Target, a bacterial glyoxalase-like domain-containing protein: MTQVARRMGAVFVDRCSQSWIVRDPDGNFWILPSAADGWRRRQPYDADKSDHLEPVPAHYRTMLGLPF

Starting nanobody (VHH): QVQLQESGGGTVQPGGSLKLSCSAAPESGYTVLAMGWFRQAPGQEREFVAGIRGSSGSTYYADSVKGRFTISRDNAMNAVYLQMNSVKAEDTAVYYCAALFYDVEKKGLDDADYWGQGTQVTVSS

A model of the two together, with the target as the first chain:
Amino acid sequence: MTQVARRMGAVFVDRCSQSWIVRDPDGNFWILPSAADGWRRRQPYDADKSDHLEPVPAHYRTMLGLPF
Amino acid sequence: QVQLQESGGGTVQPGGSLKLSCSAAPESGYTVLAMGWFRQAPGQEREFVAGIRGSSGSTYYADSVKGRFTISRDNAMNAVYLQMNSVKAEDTAVYYCAALFYDVEKKGLDDADYWGQGTQVTVSS
């Protein structure tokens, strides 16, 4: 079985709002609220209209409670 | 610019407790977006232990430590603590503190991979 490099979700910070932004494996972007169940309460983020995203090192992804 | 300092490591018996501390002393104009603990045993990759995110204090734990370790944060001192209870031999490792800072004046992330020097925890009979 060929191990296809699965597209992992990516983590960003919007430098204007300081919000955490997540790109899911399907390529959709979400604002991740600060609450403990932030993924459940996620809101759509319009990445096409943003140039404020700064990538976050991948090891901080483990602090976000993501299902992927 | 930003320095992380861990303390509290040492030798502890199985079933015992130990508390680790990590302090950050950023210059003014920085906010702490996340702080956390990672650990590395000899010959192993560094692995996530526990983290705390943002001012909300949302906490996250590796499955191997849930129910035994508790992370907490003192926002006034930019410090994070790891209370280790019911420790096991498998918890033996060097524990590293990591932090993500936001530079308010620059309006962006500053050198995102801040790590402490590590503190050794040894669980030994």
């Amino acid at each position: 079985m060929t191990q296809v490099a699965r597209r992992m979700g990516a983590v960003f910070v919007d430098r204007c709002s300081q919000s955490w932004i997540v790109r899911d494996p399907d390529g959709n972007f979400w604002i991740l609220p600060s609450a403990a169940d932030g993924w459940r309460r996620r809101q759509p983020y319009d990445a096409d209209k943003s140039d404020h995203l700064e990538p976050v090192p991948a090891h901080y992804r483990t602090m976000l409670g993501l299902p992927f | 610019q930003v320095q992380l300092q861990e303390s509290g490591g040492g030798t502890v018996q199985p079933g015992g407790s130990l508390k680790l501390s990590c302090s950050a002393a950023p210059e003014s104009g920085y906010t702490v977006l996340a702080m956390g603990w990672f650990r590395q045993a000899p010959g192993q990759e560094r692995e996530f232990v526990a983290g705390i995110r943002g001012s909300s204090g949302s906490t996250y734990y590796a499955d191997s430590v849930k129910g035994r370790f508790t992370i907490s944060r003192d926002n006034a001192m930019n410090a994070v603590y790891l209370q280790m209870n019911s420790v096991k031999a498998e918890d033996t490792a060097v524990y590293y503190c990591a932090a993500l800072f936001y530079d308010v004046e620059k309006k962006g992330l500053d050198d995102a991979d801040y790590w402490g020097q590590g503190t050794q925890v040894t669980v030994s009979s």

The site on the target includes strand residues V13, Q18, W20 and E54, a loop from P33 to D37, and the stretch from V56 to G65, where H59, Y60, T62 and M63 are helical. All structures and outcomes described here are computational predictions, untested by experiment. Each chain is numbered sequentially, without an antibody scheme. Every mutant is made from, and compared with, the best design so far, called the template.

The S56T/D113Y mutant is expected to be a much weaker binder. In the template, S56 in CDR2 hydrogen-bonds to the backbone of target S34, while D113 in CDR3 rests on target P57 and hydrogen-bonds to H59. The mutant cannot be placed reliably on the target. Tyrosine may be too bulky to replace the aspartate, but either mutation could be responsible.

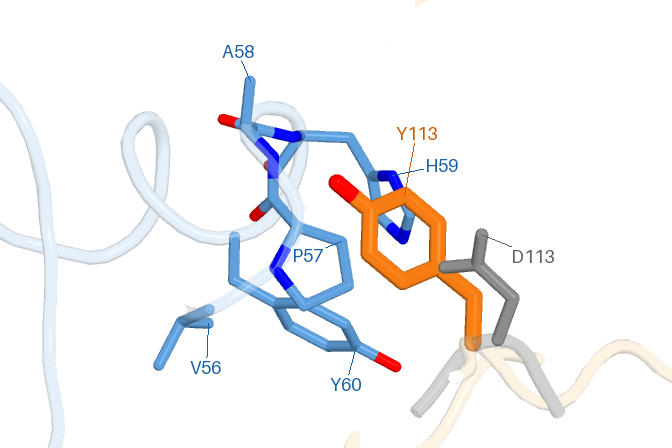
D113Y laid onto the template's pose, with the old side chain in gray, the new one in orange, and target residues including P57 and H59 in blue. Here and below, any dashes link polar atoms that lie close in one sampled model; the discussion ignores those that don't recur across predictions.

K107F with L109P, both in CDR3, is predicted to impair binding severely. K107 only grazes target R15, whereas L109 lies against target E54 and V56 and hydrogen-bonds to E54 through its backbone. No dependable complex emerges. Proline lacks an amide hydrogen and restricts the backbone, so it could disrupt that bond, although its effect is not isolated.

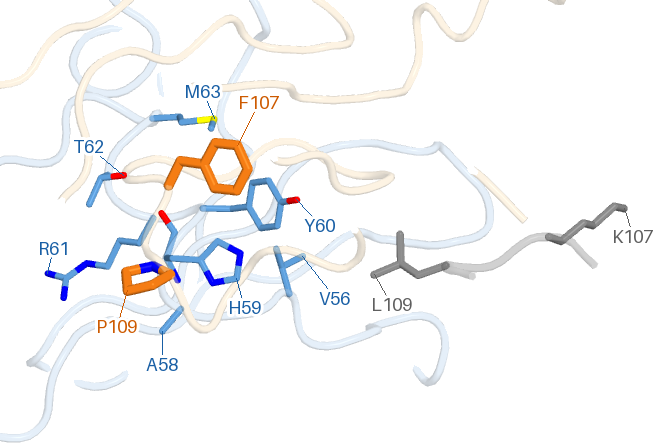
L109P and K107F laid onto the template's pose, with target V56, H59 and Y60.

Combining R53G and A112V is also predicted to impair binding greatly. R53 in CDR2 contacts target W20 and L64 and hydrogen-bonds to the P33 backbone, and A112 in CDR3 touches target P57. Glycine removes the entire arginine side chain, a plausible cost, but the mutant's position is uncertain and the valine may contribute.

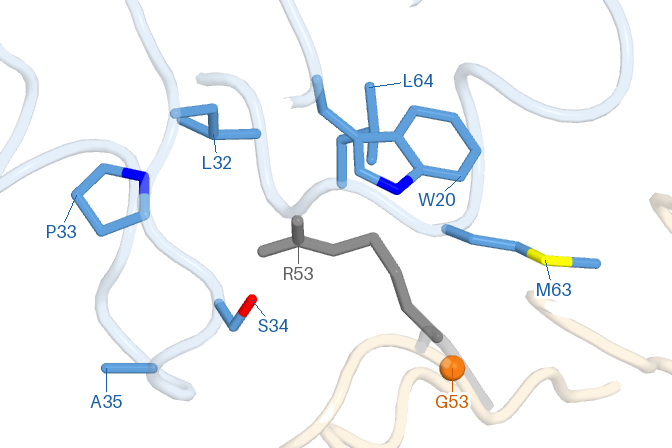
R53G laid onto the template's pose, near target W20, P33 and L64.

The binder mutant Y60D/D113P is expected to bind far more weakly. Its Y60, in CDR2, originally covers target M63, L64 and G65 and hydrogen-bonds to the A36 backbone. Aspartate would bring a charge to this nonpolar patch, and proline cannot reproduce the bond from D113 to target H59. Without a reliable pose, both explanations remain inferences.

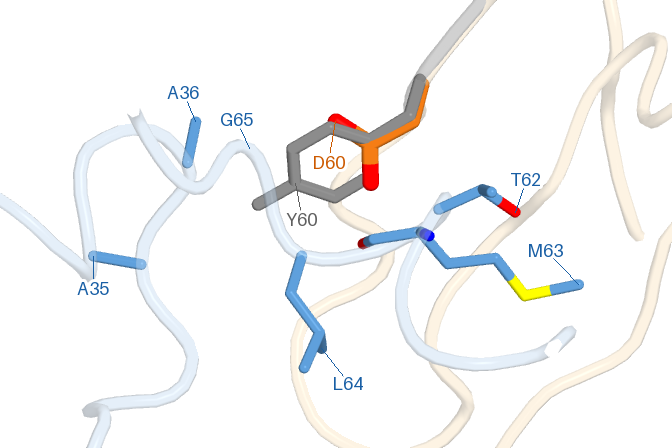
Binder Y60D laid onto the template's pose, near target A36, M63 and L64.

G108T is predicted to leave binding essentially unchanged. The CDR3 glycine makes only glancing contact with target R15 and E54, and threonine adds a hydrogen bond to E54. There appears to be room for a small side chain, but the bond brings no clear benefit, perhaps because it replaces bonds to water. The template is retained.

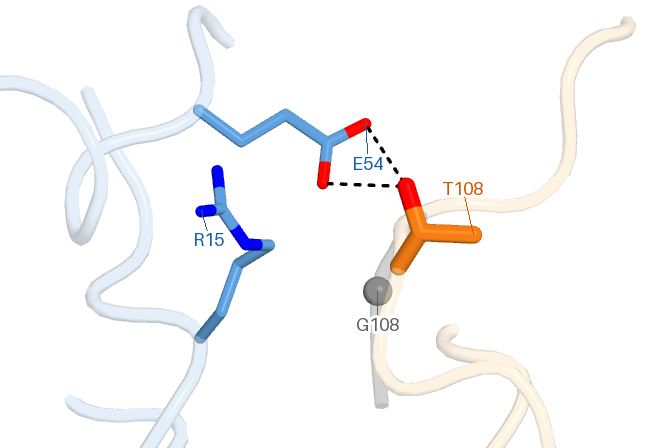
G108T beside target R15 and E54.

The R53E mutant is expected to be a weaker binder. Arginine's contacts with target W20, L64 and P33 give way to a poorly defined complex. Glutamate is shorter and cannot donate a hydrogen bond to a backbone carbonyl, which suggests that the reach and donor groups of arginine matter here.

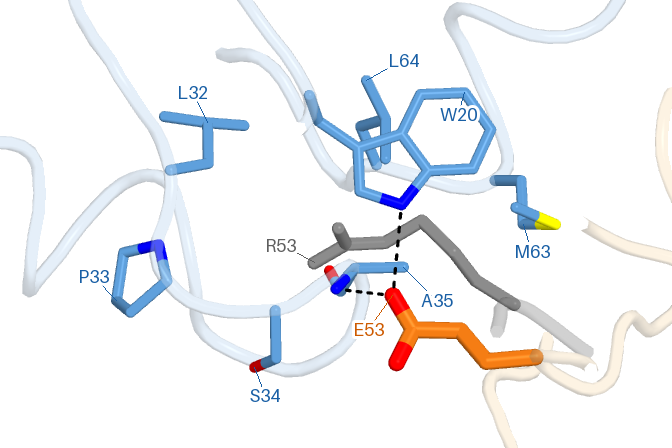
R53E with target W20, P33 and L64.

D113L is predicted to impair binding sharply. Leucine could in principle still lie against target P57, but its side chain cannot hydrogen-bond to H59, and no trustworthy pose is found. This single mutation suggests that the template needs the small, polar aspartate at this position.

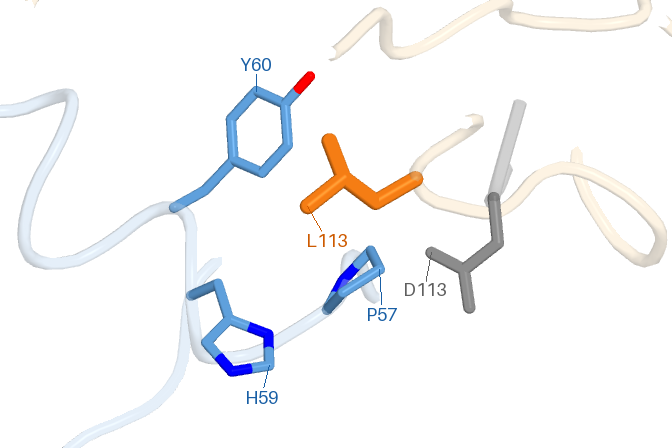
D113L with target P57, H59 and Y60.

The S56Y mutant is expected to bind about as well as the template and is not kept. Serine's hydrogen bond to the backbone of target S34 disappears, and the tyrosine merely brushes that residue. The bond therefore seems dispensable.

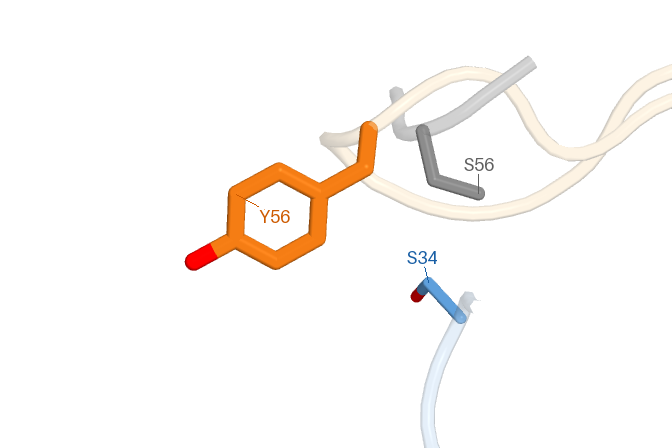
S56Y next to target S34.

Y102R likewise has little predicted effect on binding. Y102 in CDR3 contacts target R15 and Q18 and hydrogen-bonds to the R15 backbone. Arginine stays against R15 and trades the other contacts for a salt bridge with target E54. Elsewhere, binder R53 bonds to the target L32 backbone, binder L100 reaches target P57, and the binder G108 backbone bonds to E54. Gains and losses may cancel, and the template stands.

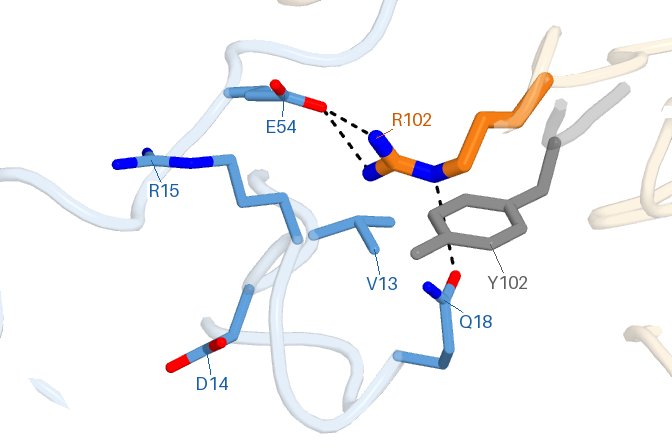
Y102R with target R15, Q18 and E54.

Together, the binder mutations Y60F and Y102F are predicted to improve binding. Each removes a hydroxyl group, and the hydrogen bonds to the target backbone at A36 and R15 are lost. F60 still covers target M63, L64 and G65, while F102 keeps target R15 and Q18 and adds V13. Ring packing appears to matter more than those bonds, though neither mutation can be credited separately. This mutant becomes the template.

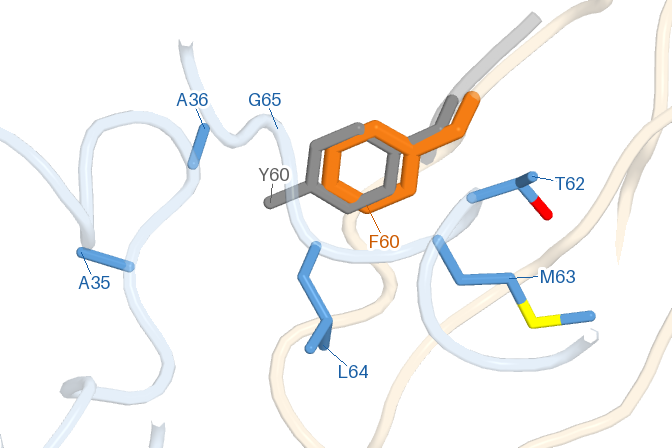
Binder Y60F with target A36, M63, L64 and G65.

T31V makes no appreciable difference to predicted binding and is not carried forward. Threonine and valine have similar shapes, and at this CDR1 position both only skim target Q18. A new contact between binder S58 and target A36 brings no evident advantage.

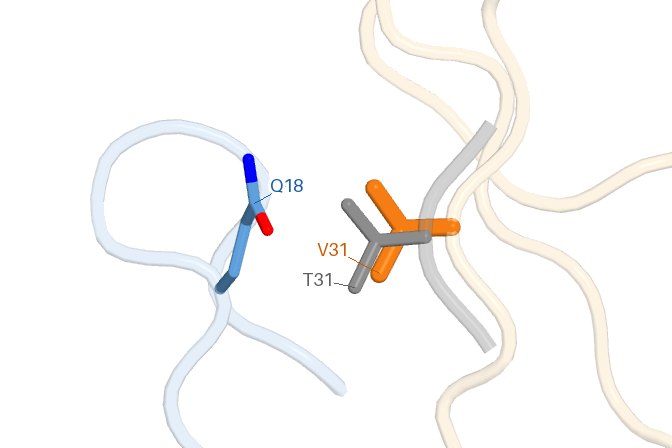
T31V next to target Q18.

The R53Y/L109I mutant is expected to be a weaker binder. Y53 still contacts target W20 and L64 but loses L32 and the bond to the P33 backbone. I109 exchanges target V56 for V13 and still touches E54, without the backbone hydrogen bond. Binder F60 also leaves target M63, and the binder L100 backbone loses its bond to target Y60. These losses seem to outweigh new bonds from binder T31 to target Q18 and from binder S58 to the target A35 backbone.

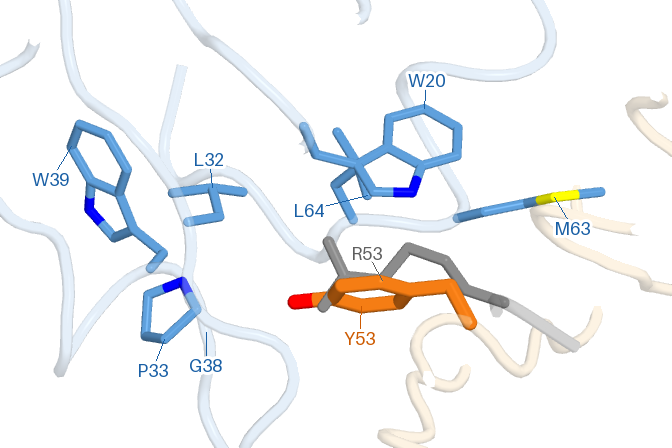
R53Y with target W20, L32, P33 and L64.

L100I with L109R is predicted to impair binding severely. L100 in CDR3 sits among target W20, V56 and Y60, with its backbone bonded to Y60, and L109 shares V56 while contacting target E54. The mutant has no well-defined binding mode. Isoleucine's branching near the backbone, or arginine's charge, could disturb this hydrophobic cluster.

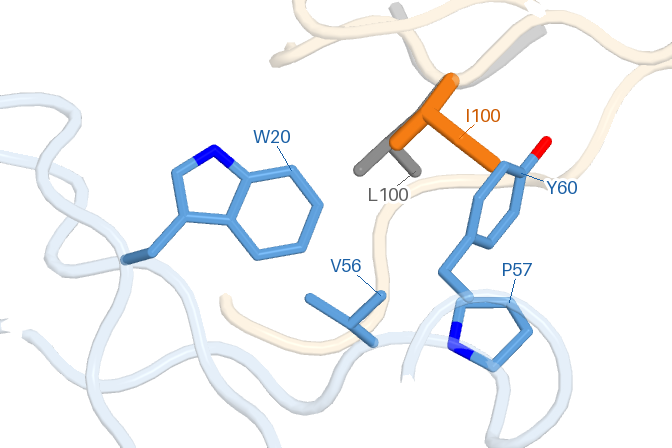
L100I laid onto the template's pose, near target W20, V56 and Y60.

A112P is predicted to improve binding. In the current template this CDR3 alanine has no persistent contact with the target, whereas proline settles against target P57. Binder T31 also gains a hydrogen bond to target Q18, and binder S58 and A98 meet target A36 and Y60, respectively. Proline may both add nonpolar surface and stiffen the loop in a suitable shape. The mutation joins the template.

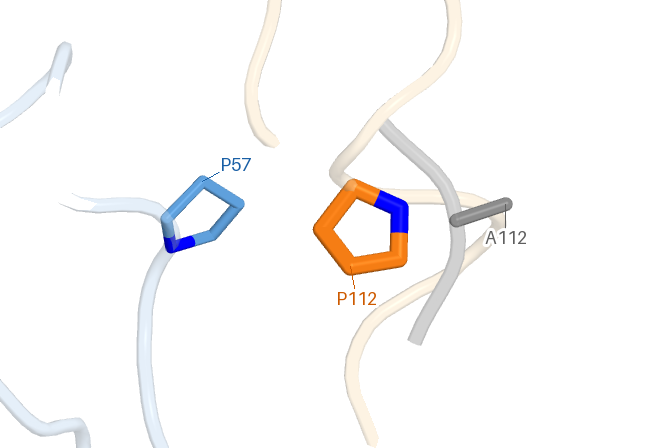
A112P beside target P57, with the previous binder laid onto the new pose.

The S58E/G108T mutant is expected to be a stronger binder. In CDR2, E58 stays against target A36, while its hydrogen bond moves from the backbone of A36 to that of D37. T108 turns a marginal contact with target E54 into a hydrogen bond. Nearby, the binder L33 backbone bonds to target W20 and binder R53 to the target L32 backbone. Binder A34 shifts from target W20 to M63, and binder S56 releases target S34. The earlier neutrality of G108T points toward the longer reach of glutamate, but the template has since changed and the two may cooperate. Both are carried forward.

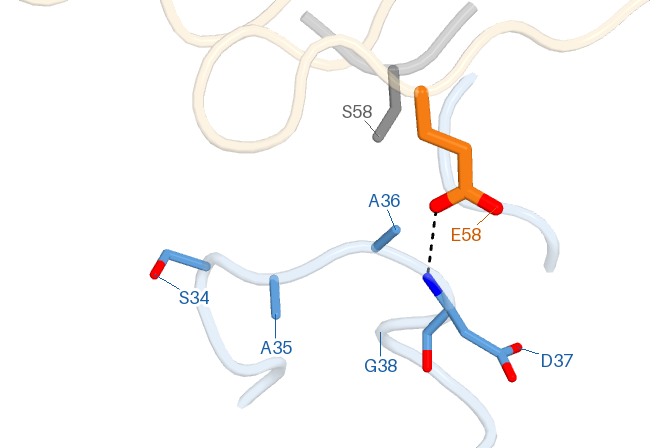
S58E with the target segment from S34 to G38.

L100Y is predicted to impair binding greatly. Leucine fits between target W20, V56 and Y60, and with tyrosine no credible complex is obtained. The space probably cannot accept a larger, rigid ring with a polar tip.

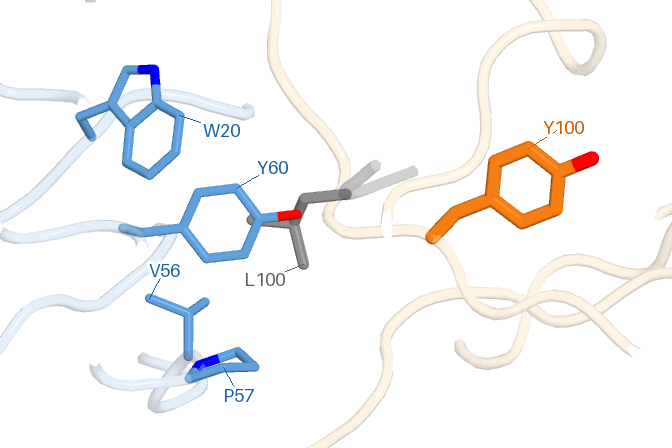
L100Y with target W20, V56, P57 and Y60.

The L33S/R53D mutant is expected to be a far weaker binder. L33 in CDR1 contacts target V13 and W20 and bonds to W20 through its backbone. R53 touches target L64 and bonds to the L32 and P33 backbone. The mutant's placement is unreliable, but serine would offer little hydrophobic surface, and aspartate, like glutamate earlier, lacks arginine's length and donors.

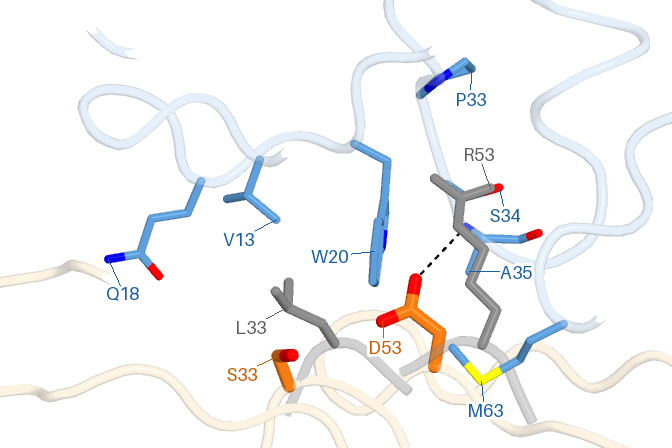
R53D and L33S laid onto the template's pose, near target V13, W20 and P33.

F60Y with L109Y is predicted to impair binding severely, so the template is kept. Binder Y60 retains target M63, L64 and G65 and adds a bond to the L64 backbone. Y109 extends leucine's contacts with target V13, E54 and V56 to P55 and P57, and bonds to the E54 and P55 backbone replace its own backbone bond. Binder A34 moves from target Y60 and M63 to W20, binder R53 gains W20 but loses its bond to L32, and binder E58 leans on target D37. These contacts do not readily explain so large a decline, although the bulkier residues may strain the fit.

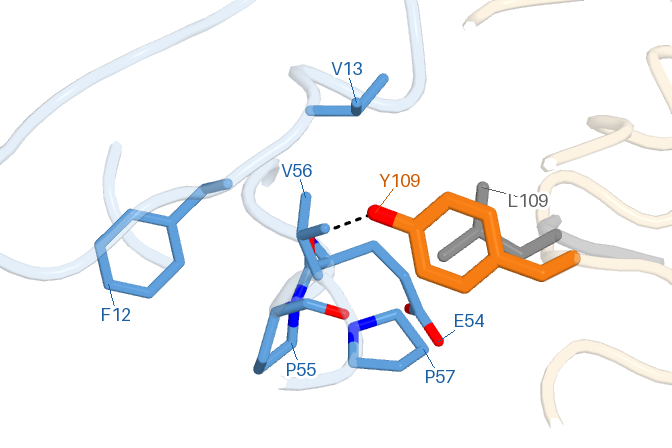
L109Y with target V13 and E54 to P57.

The best design carries S58E, Y60F, Y102F, G108T and A112P, has a confidently modelled interface, and is expected to be a much stronger binder than the starting nanobody: QVQLQESGGGTVQPGGSLKLSCSAAPESGYTVLAMGWFRQAPGQEREFVAGIRGSSGETFYADSVKGRFTISRDNAMNAVYLQMNSVKAEDTAVYYCAALFFDVEKKTLDDPDYWGQGTQVTVSS

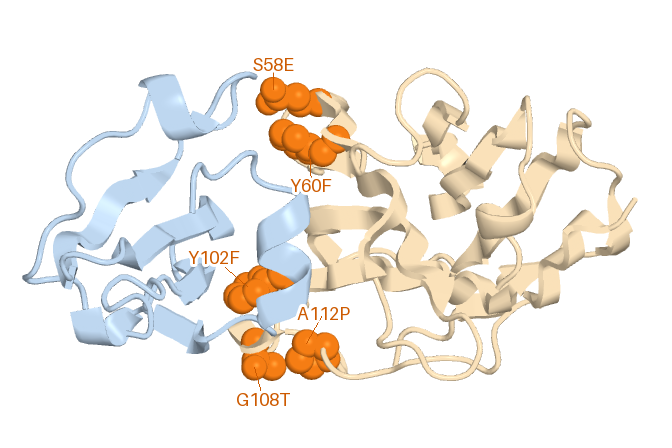
The final complex, with the target in pale blue, the binder in pale orange, and side chains that differ from the start as orange spheres.

For this target, the predictions favor a closely fitted hydrophobic core, with binder leucines 33, 100 and 109 against target V13, W20, V56 and Y60. Around it they favor phenylalanines at binder positions 60 and 102, tested as a pair, and proline at 112 against target P57. Framework residues F38, F48 and W115, never varied, cover target H59, T62 and M63. The preferred polar residues are arginine at 53, reaching the target backbone at L32 and P33, and the combination of glutamate at 58 and threonine at 108, facing target D37 and E54. Binder D113 is best retained, since replacing it is costly in the starting design, although it is not among the final contacts. Binder positions 31 and 56 tolerate valine and tyrosine, respectively. The predictions argue against an acidic residue at 53, a bulky ring at 100, and replacement of L109, though that is tested only alongside other mutations. Extra hydrogen bonds or contacts alone do not ensure better predicted binding.